# Tuning a nanobody against YALI0C09592p

An arginine projects from a helix of the target, YALI0C09592p from Yarrowia lipolytica, into the site where a designed nanobody sits. Its flat, positively charged tip can form salt bridges, donate hydrogen bonds and lie against aromatic rings.

Target sequence: MKFSLITTTLVLLTVGSALPAPADNAPYACHKTCGEMILDSRKCASGNSWNRDCLCDPGTPFFDALDPCLQCGAALWNDYGSYLEPPLAFCGFPTKPY

Starting nanobody, 121 residues: QVQLVESGGGLVQAGGSLRLSCAASGFTVSDYVMWWYRQAPGKEREWVAAIDKSGGRTWYADSVKGRFTISRDNAKNTVYLQMNSLKPEDTAVYYCNVFITDGGGTGTDYWGQGTQVTVSA

The two are predicted to dock like this:
């Protein structure tokens, strides 16, 4: 999502404004949080799946990143979704950003 | 022998409330993370709520935060899910779950048979 600034200066009486910020508008914190969530899921890999208590239990890094990542990850999902959806589904967690 | 038995489901109008129970045997509920999941027809099972070991910290899926409350009664070895402000999208079979490790990094998920919750518009 990507919004342009809105300035309250009267010099913008022309209708030329509007766009959102650069194409990657997600805060860098969101990129970091969702990216670390991917890496945390890989630490719990077990064969072709995951170790359930390593990945899914409350207090694990993956679980703790759930809300922070999904609350802001919509703009990132084209890049991050394919890596996060499988471990999210394994835990029965939401597989899409809020 | 580990066993989980859910009860308390039923038909309720939107805006109503239900309290689900999960009676556990073969283990002590306060020694493990206890979970509620639900599965609507044609959908994958999804997490609803969790309650931690002895400290009793609780966690909720975003879709139910503020409406559902997980709790337990250690004397009865029972976990509860209080569901308020129910919506048609809460219609599902609700399952209680525990994962019990065997030592050595593996373990077994135990599930109850589920209790049906149906919320009419």
């Amino acid at each position: 999502m990507k919004f342009s600034l809105i300035t309250t200066t009267l010099v913008l009486l022309t209708v030329g404004s509007a766009l959102p910020a650069p194409a990657d508008n997600a805060p860098y914190a969101c990129h970091k949080t969702c990216g670390e969530m991917i890496l945390d899921s890989r630490k719990c890999a077990s064969g072709n799946s995951w170790n359930r208590d390593c990945l899914c239990d409350p207090g694990t890094p993956f679980f703790d990143a759930l809300d922070p990542c999904l609350q802001c990850g919509a703009a990132l999902w084209n890049d991050y979704g394919s890596y996060l959806e499988p471990p999210l589904a394994f835990c029965g967690f939401p597989t899409k950003p809020y | 022998q580990v066993q989980l038995v859910e009860s308390g489901g039923g038909l309720v109008q939107a805006g109503g409330s239900l309290r689900l129970s999960c009676a556990a045997s073969g283990f002590t509920v306060s020694d493990y993370v206890m979970w509620w999941y639900r599965q609507a027809p044609g959908k994958e099972r999804e997490w609803v709520a969790a309650i931690d070991k002895s400290g009793g910290r609780t966690w909720y899926a975003d879709s139910v935060k503020g409406r559902f409350t997980i709790s337990r009664d250690n004397a009865k070895n029972t976990v509860y899910l209080q569901m308020n402000s129910l919506k048609p999208e809460d219609t599902a079979v609700y399952y209680c779950n525990v994962f019990i490790t065997d030592g050595g990094g593996t373990g077994t998920d135990y599930w109850g048979q589920g209790t049906q919750v149906t919320v009419s518009a």

The structures and outcomes here are all computed, so each verdict comes from a prediction and none from an assay. Residues are numbered sequentially along each chain, not by an antibody scheme.

That arginine is the target's R52. In the starting model it forms a salt bridge with the binder's D109, hydrogen-bonds to the binder's Y37 and N97, and rests against the binder's F99. Nearby, the target's P58, F63 and F93 offer a nonpolar surface, which the binder covers with V33, W35, W47 and W59. The binder's contacts come both from its variable loops (CDR1, CDR2 and CDR3) and from the framework that supports them. Each round makes a mutation in the incumbent, the best design so far, and is judged against it.

1. Following G105A, how does the binder compare with the starting design? It is predicted to bind worse. The binder's G105, in CDR3, only grazes the target's N51, and with alanine there the nanobody cannot be placed reliably on the target. Glycine permits backbone shapes that other residues resist, so the loop may need its flexibility or its small size. The starting design remains the incumbent.

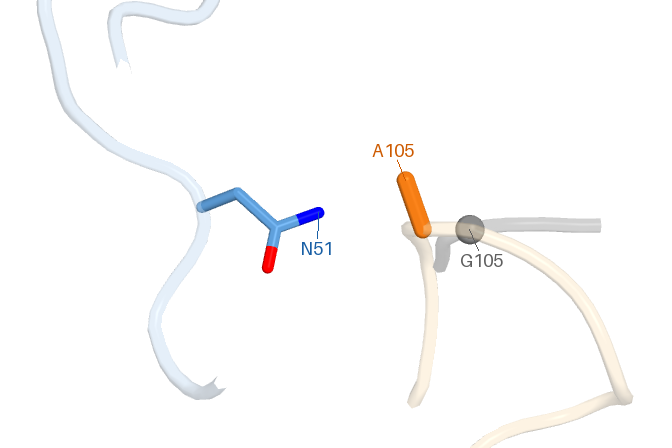
G105A near the target's N51, with the variant laid onto the earlier pose, the old side chain in gray, the new in orange and target residues in blue. Only one of the repeated predictions is pictured each time, with dashes for its possible hydrogen bonds; only those that persist from model to model count as bonds in the text.

2. Is there any binding benefit from G105L? None, it is a predicted liability. Leucine puts a bulky nonpolar group where glycine brushed the target's N51, and again no dependable complex emerges. Since small and large side chains both lose, the likely problem is having a side chain here at all.

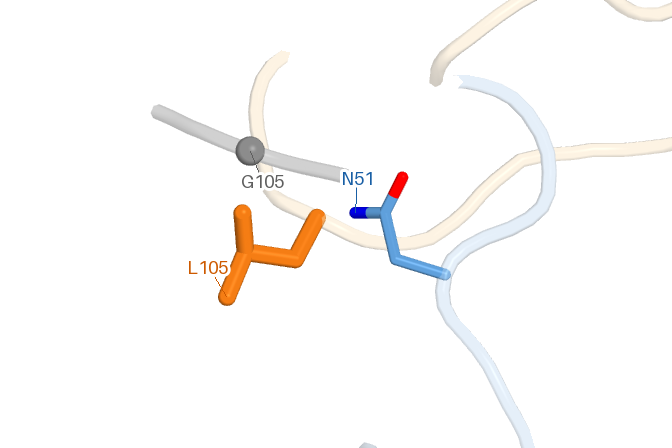
G105L in the binder, beside the target's N51.

3. Is D109E an upgrade? Yes, a large predicted upgrade. Aspartate at this CDR3 position already forms a salt bridge with the target's R52, and glutamate forms one too. The charge is the same, but the side chain is longer by a methylene group, which may let it meet the arginine at a better distance or angle. E109 is carried forward.

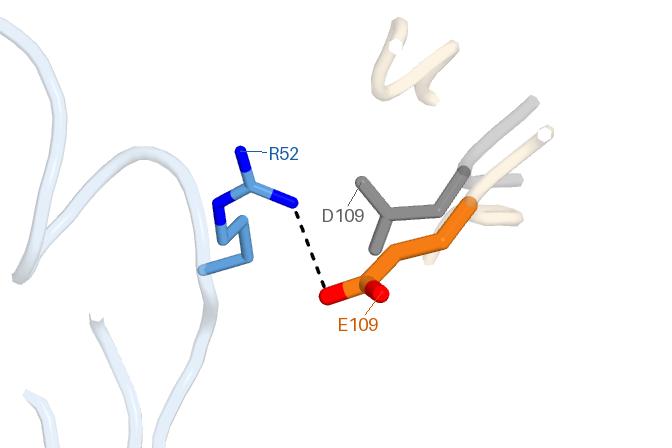
D109E in the binder, with the target's R52.

4. Does binding rise after E109S? No, predicted binding falls steeply. Serine is short and neutral, so it cannot reproduce glutamate's salt bridge with the target's R52, and the binder's placement becomes uncertain. A polar group alone appears to be a poor substitute for a negative charge with enough reach.

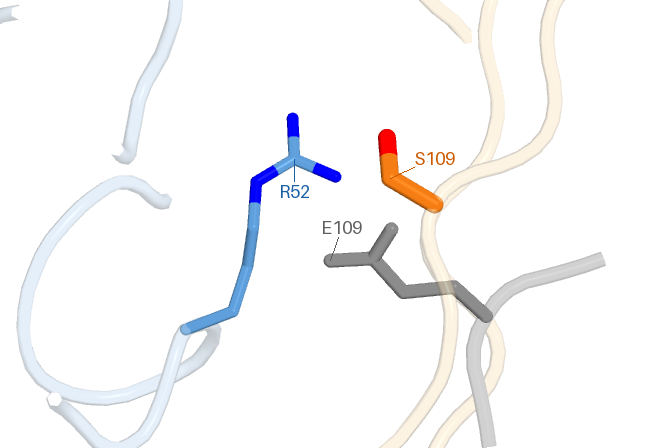
E109S in the binder, with the target's R52.

5. Is N97R expected to enhance or reduce affinity? It is expected to reduce it greatly. The binder's N97, in CDR3, hydrogen-bonds to the target's R52, whereas the mutant finds no convincing fit. A compact amide has become a long, positively charged side chain, which could both crowd the site and repel the target's arginine.

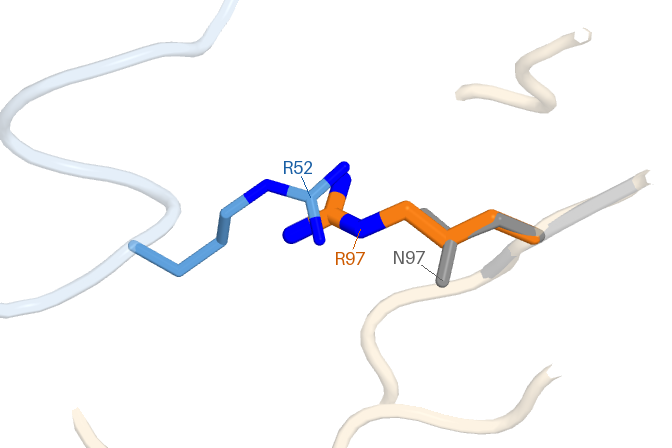
N97R near the target's R52, with the variant laid onto the earlier pose.

6. With N97T, how does the binder compare with the incumbent? It is predicted to bind far worse. Threonine makes no lasting contact with the target, so asparagine's hydrogen bond to the target's R52 is gone. The binder's Y37 loses its hydrogen bond to that arginine as well, suggesting that N97 helps hold it in position for other partners.

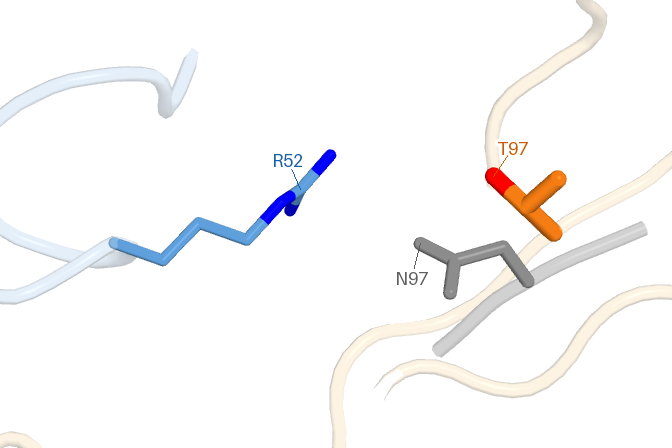
N97T in the binder, with the target's R52.

7. Does F99L bring any binding benefit? No, it is a serious liability in the prediction. The binder's F99, in CDR3, lies against the target's R52 and D53, and the leucine variant has no well-defined position on the target. Leucine is still hydrophobic, so the missing ingredient is probably the broad, flat ring, a good surface for an arginine to rest on.

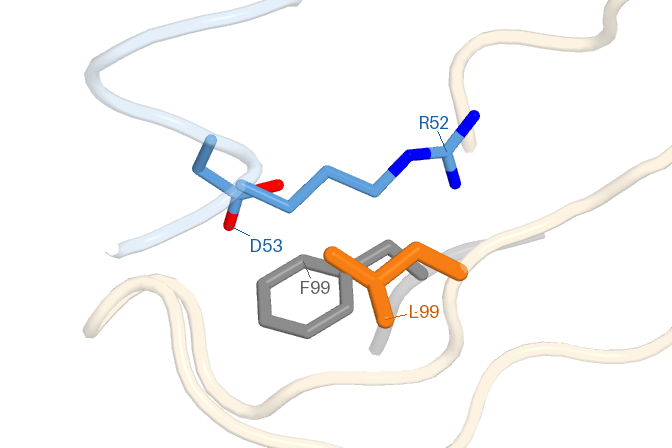
F99L in the binder, with the target's R52 and D53.

8. Is V33F an upgrade? No, it is modelled as a major downgrade. The binder's V33, in CDR1, nestles against the target's P58, but with phenylalanine the arrangement of the complex is in doubt. Aromatic rings often pair well with proline, yet this spot may simply lack room for one.

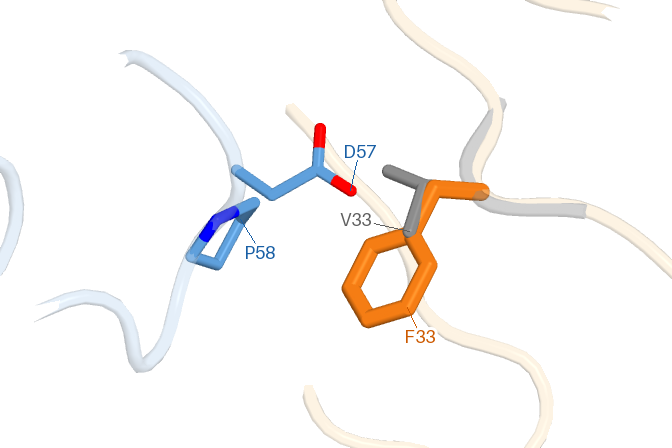
V33F near the target's D57 and P58, with the variant laid onto the earlier pose.

9. Does binding rise after T101R? Yes, predicted binding rises. Threonine at this CDR3 position hardly reaches the target's D53, while arginine forms a salt bridge with it. The binder's E109 also gains close packing against the target's R52. A long, positive side chain seems to turn a marginal contact into a useful one, and R101 joins E109 in the incumbent.

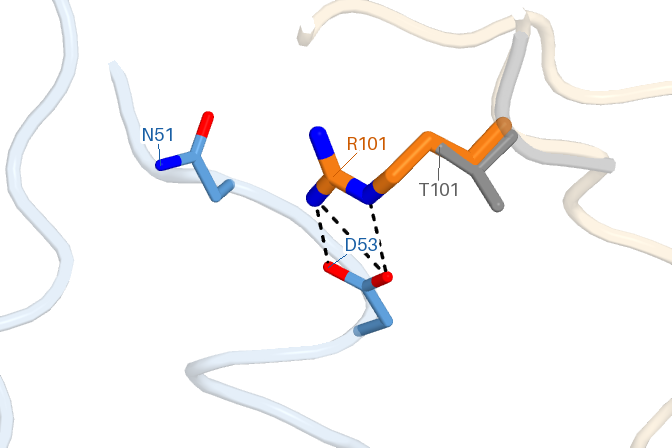
T101R in the binder, with the target's N51 and D53.

10. Should D52E enhance affinity or reduce it? It is expected to do neither. This is the binder's own position 52, in CDR2, where neither aspartate nor glutamate keeps a steady contact with the target. The extra length presumably has no partner to reach, and the incumbent keeps its aspartate.

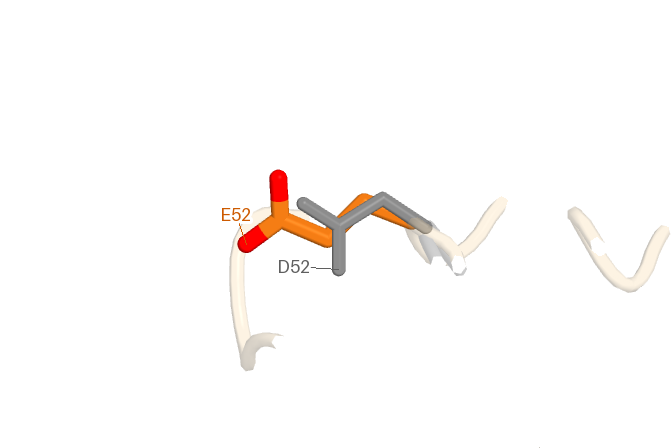
D52E in the binder, with no target residue close enough to be drawn.

11. Following V33N, how does binding compare with the incumbent's? It is predicted to be weaker. Asparagine exchanges valine's contact with the target's P58 for a hydrogen bond to the target's D57. Meanwhile, the binder's W35 loses its packing against the target's F93, and the binder's Y37 loses its hydrogen bond to the target's R52. The new bond apparently does not repay these losses.

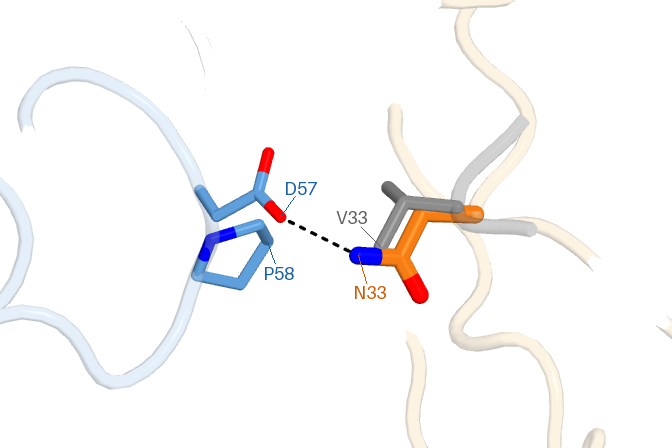
V33N in the binder, with the target's D57 and P58.

12. Is there any binding benefit from W59R? Yes, a predicted benefit. Arginine at this CDR2 position lies against the target's P58 and F63, as tryptophan did, a reminder that a charged side chain can also supply packing surface. Elsewhere, the binder's E109 loses its extra packing against the target's R52. These contacts do not explain the gain. R59 is carried forward.

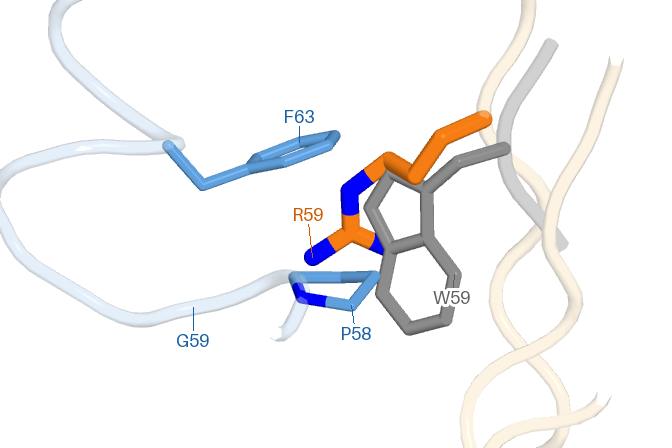
W59R in the binder, with the target's P58, G59 and F63.

13. Is R101P an upgrade? No, it is a severe predicted downgrade. The salt bridge with the target's D53 disappears, and the nanobody sits differently, with proline against the target's Y83. Proline both removes the charge and constrains the loop's backbone, and either effect could account for the loss.

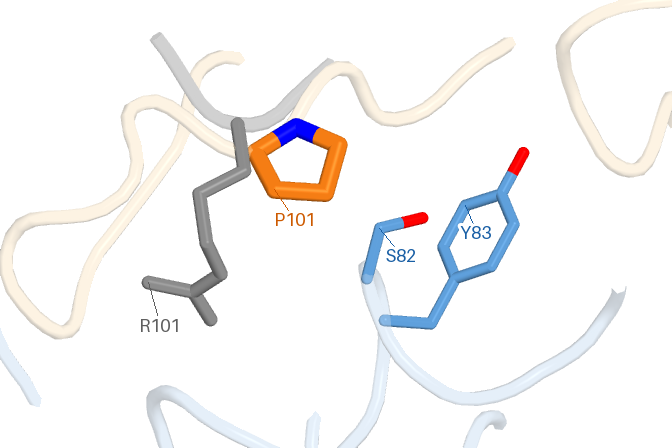
R101P near the target's S82 and Y83, with the old binder laid onto the new pose.

14. Does binding rise after V33I? No, computed binding drops sharply. Isoleucine is only a carbon larger than the valine that touches the target's P58, yet the binder no longer settles into a reliable position. Together with the phenylalanine and asparagine results, this points to a tight space suited to a small nonpolar side chain.

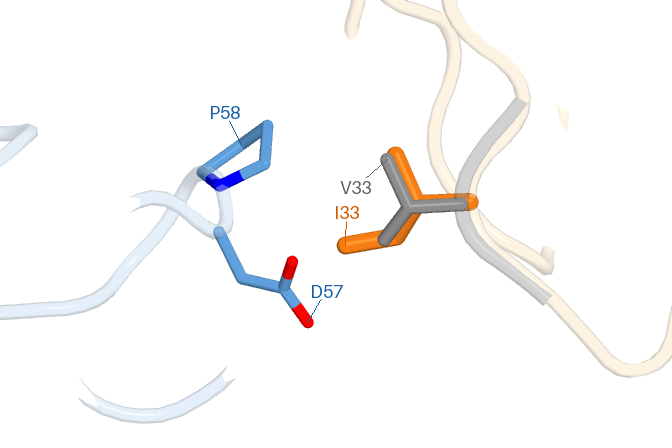
V33I near the target's D57 and P58, with the variant laid onto the earlier pose.

15. Is W35H expected to enhance or reduce affinity? A large reduction is expected. The binder's W35, in CDR1, spreads across the target's C56, D57, P58 and F93, while the histidine variant yields no trustworthy complex. Histidine is aromatic too, but it is smaller and more polar, and probably cannot cover this largely nonpolar patch.

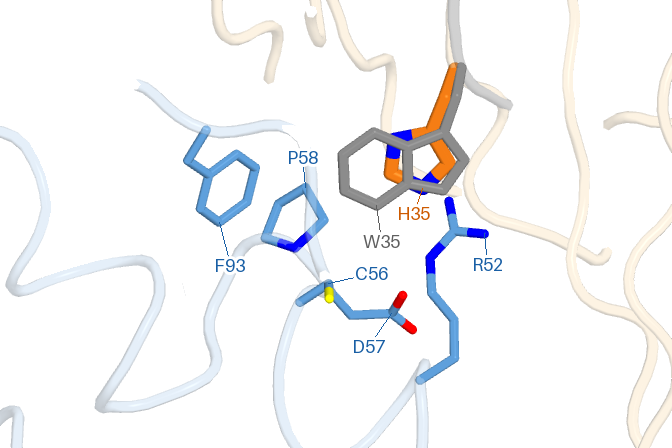
W35H with the target's R52, C56, D57, P58 and F93, the variant laid onto the earlier pose.

16. After D52G, how does the binder compare with the incumbent? It is predicted to bind far worse. The binder's D52 now just skims the target's P58, and with glycine the docking becomes uncertain. So faint a contact does not explain the result. Since glutamate is tolerated in round 10, an acidic side chain may help maintain the shape of CDR2, or glycine may make the loop too flexible.

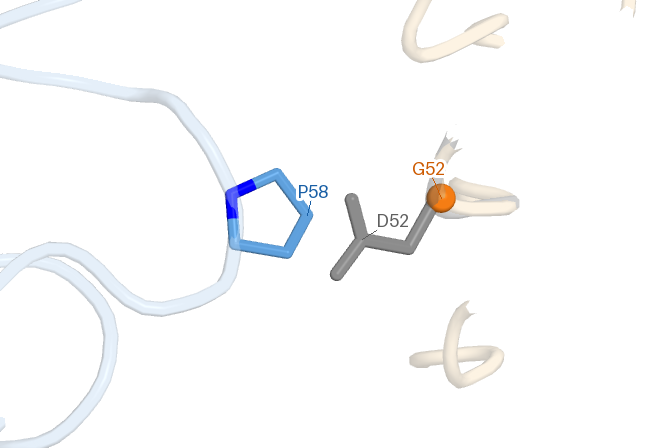
The binder's D52G near the target's P58, with the variant laid onto the earlier pose.

17. Does F99Y offer any binding benefit? The prediction shows no benefit and no harm. Tyrosine rests against the target's R52 and D53 as phenylalanine does, and the binder's E109 regains its packing against that arginine. Set beside the leucine result, this suggests that the ring matters and the hydroxyl adds little. The incumbent keeps F99.

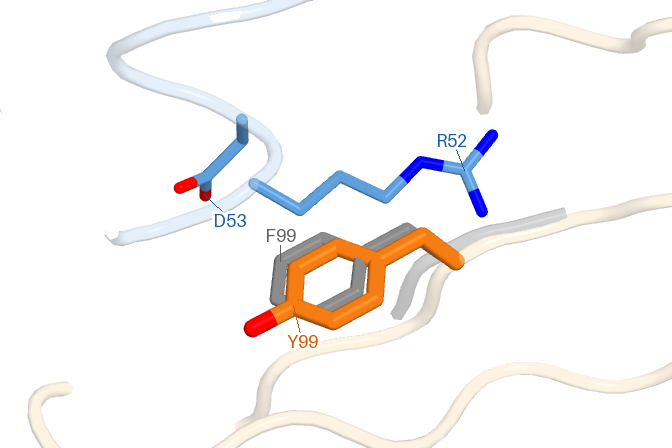
F99Y in the binder, with the target's R52 and D53.

18. Is N97W an upgrade? No, it is modelled as a steep downgrade. Tryptophan replaces the amide that hydrogen-bonds to the target's R52 with a bulky ring system, and no clear binding arrangement remains. With arginine and threonine also losing here, the position seems to need asparagine's particular size and hydrogen-bonding geometry.

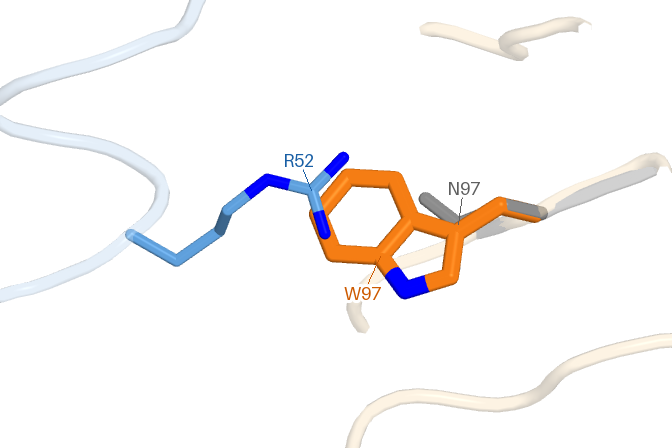
N97W near the target's R52, with the variant laid onto the earlier pose.

19. Does binding rise after E109A? No, it is predicted to fall a long way. Alanine has no carboxylate to pair with the target's R52, and the nanobody's position is left unresolved. This echoes the serine result and supports the inference that glutamate's charge anchors this part of CDR3. E109 stays.

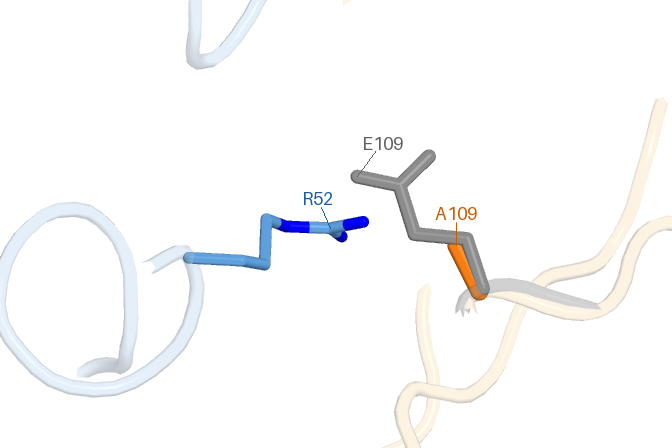
E109A near the target's R52, with the variant laid onto the earlier pose.

The best design overall is the incumbent from round 12, which carries D109E, T101R and W59R. It is predicted to bind far better than the starting nanobody, and its interface is modelled with confidence.

Final sequence: QVQLVESGGGLVQAGGSLRLSCAASGFTVSDYVMWWYRQAPGKEREWVAAIDKSGGRTRYADSVKGRFTISRDNAKNTVYLQMNSLKPEDTAVYYCNVFIRDGGGTGTEYWGQGTQVTVSA

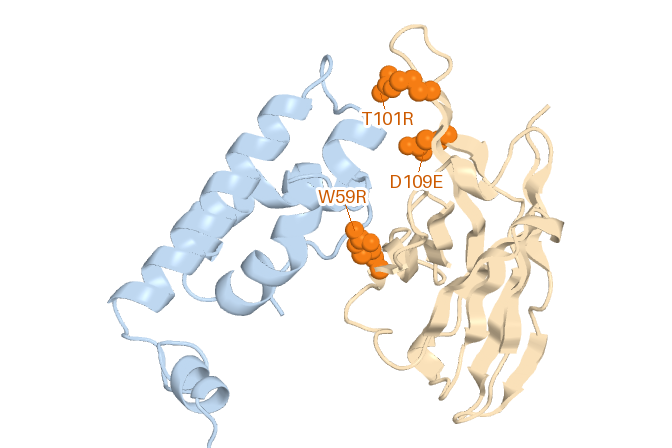
The whole final complex, with the target in pale blue, the binder in pale orange and the side chains from W59R, T101R and D109E as orange spheres.

The predictions favor a binder that complements the target's neighboring charges, R52 and D53. On the binder, that means glutamate at 109 to pair with the arginine, and arginine at 101 to pair with the aspartate. It also means asparagine at 97 for a hydrogen bond, and an aromatic ring at 99, where phenylalanine and tyrosine serve about equally.

Around the target's P58, they favor a small valine at binder position 33, a broad tryptophan at 35, and arginine over tryptophan at 59. The binder's framework supplies further contacts: Y37 with the target's R52 and C91, W47 with its F63, G92 and F93, D62 with its Y98, and K65 with its D67. No round changes these framework residues, so their individual worth is untested.

The changes to avoid, on these predictions, are removing the charge at binder position 109, putting proline at 101, replacing N97, enlarging V33 or making it polar, shrinking W35 and giving up the ring at 99. Even residues at the fringe deserve care: the modelled binder does best with glycine at 105 and an acidic side chain at its own position 52, though both make little contact with the target.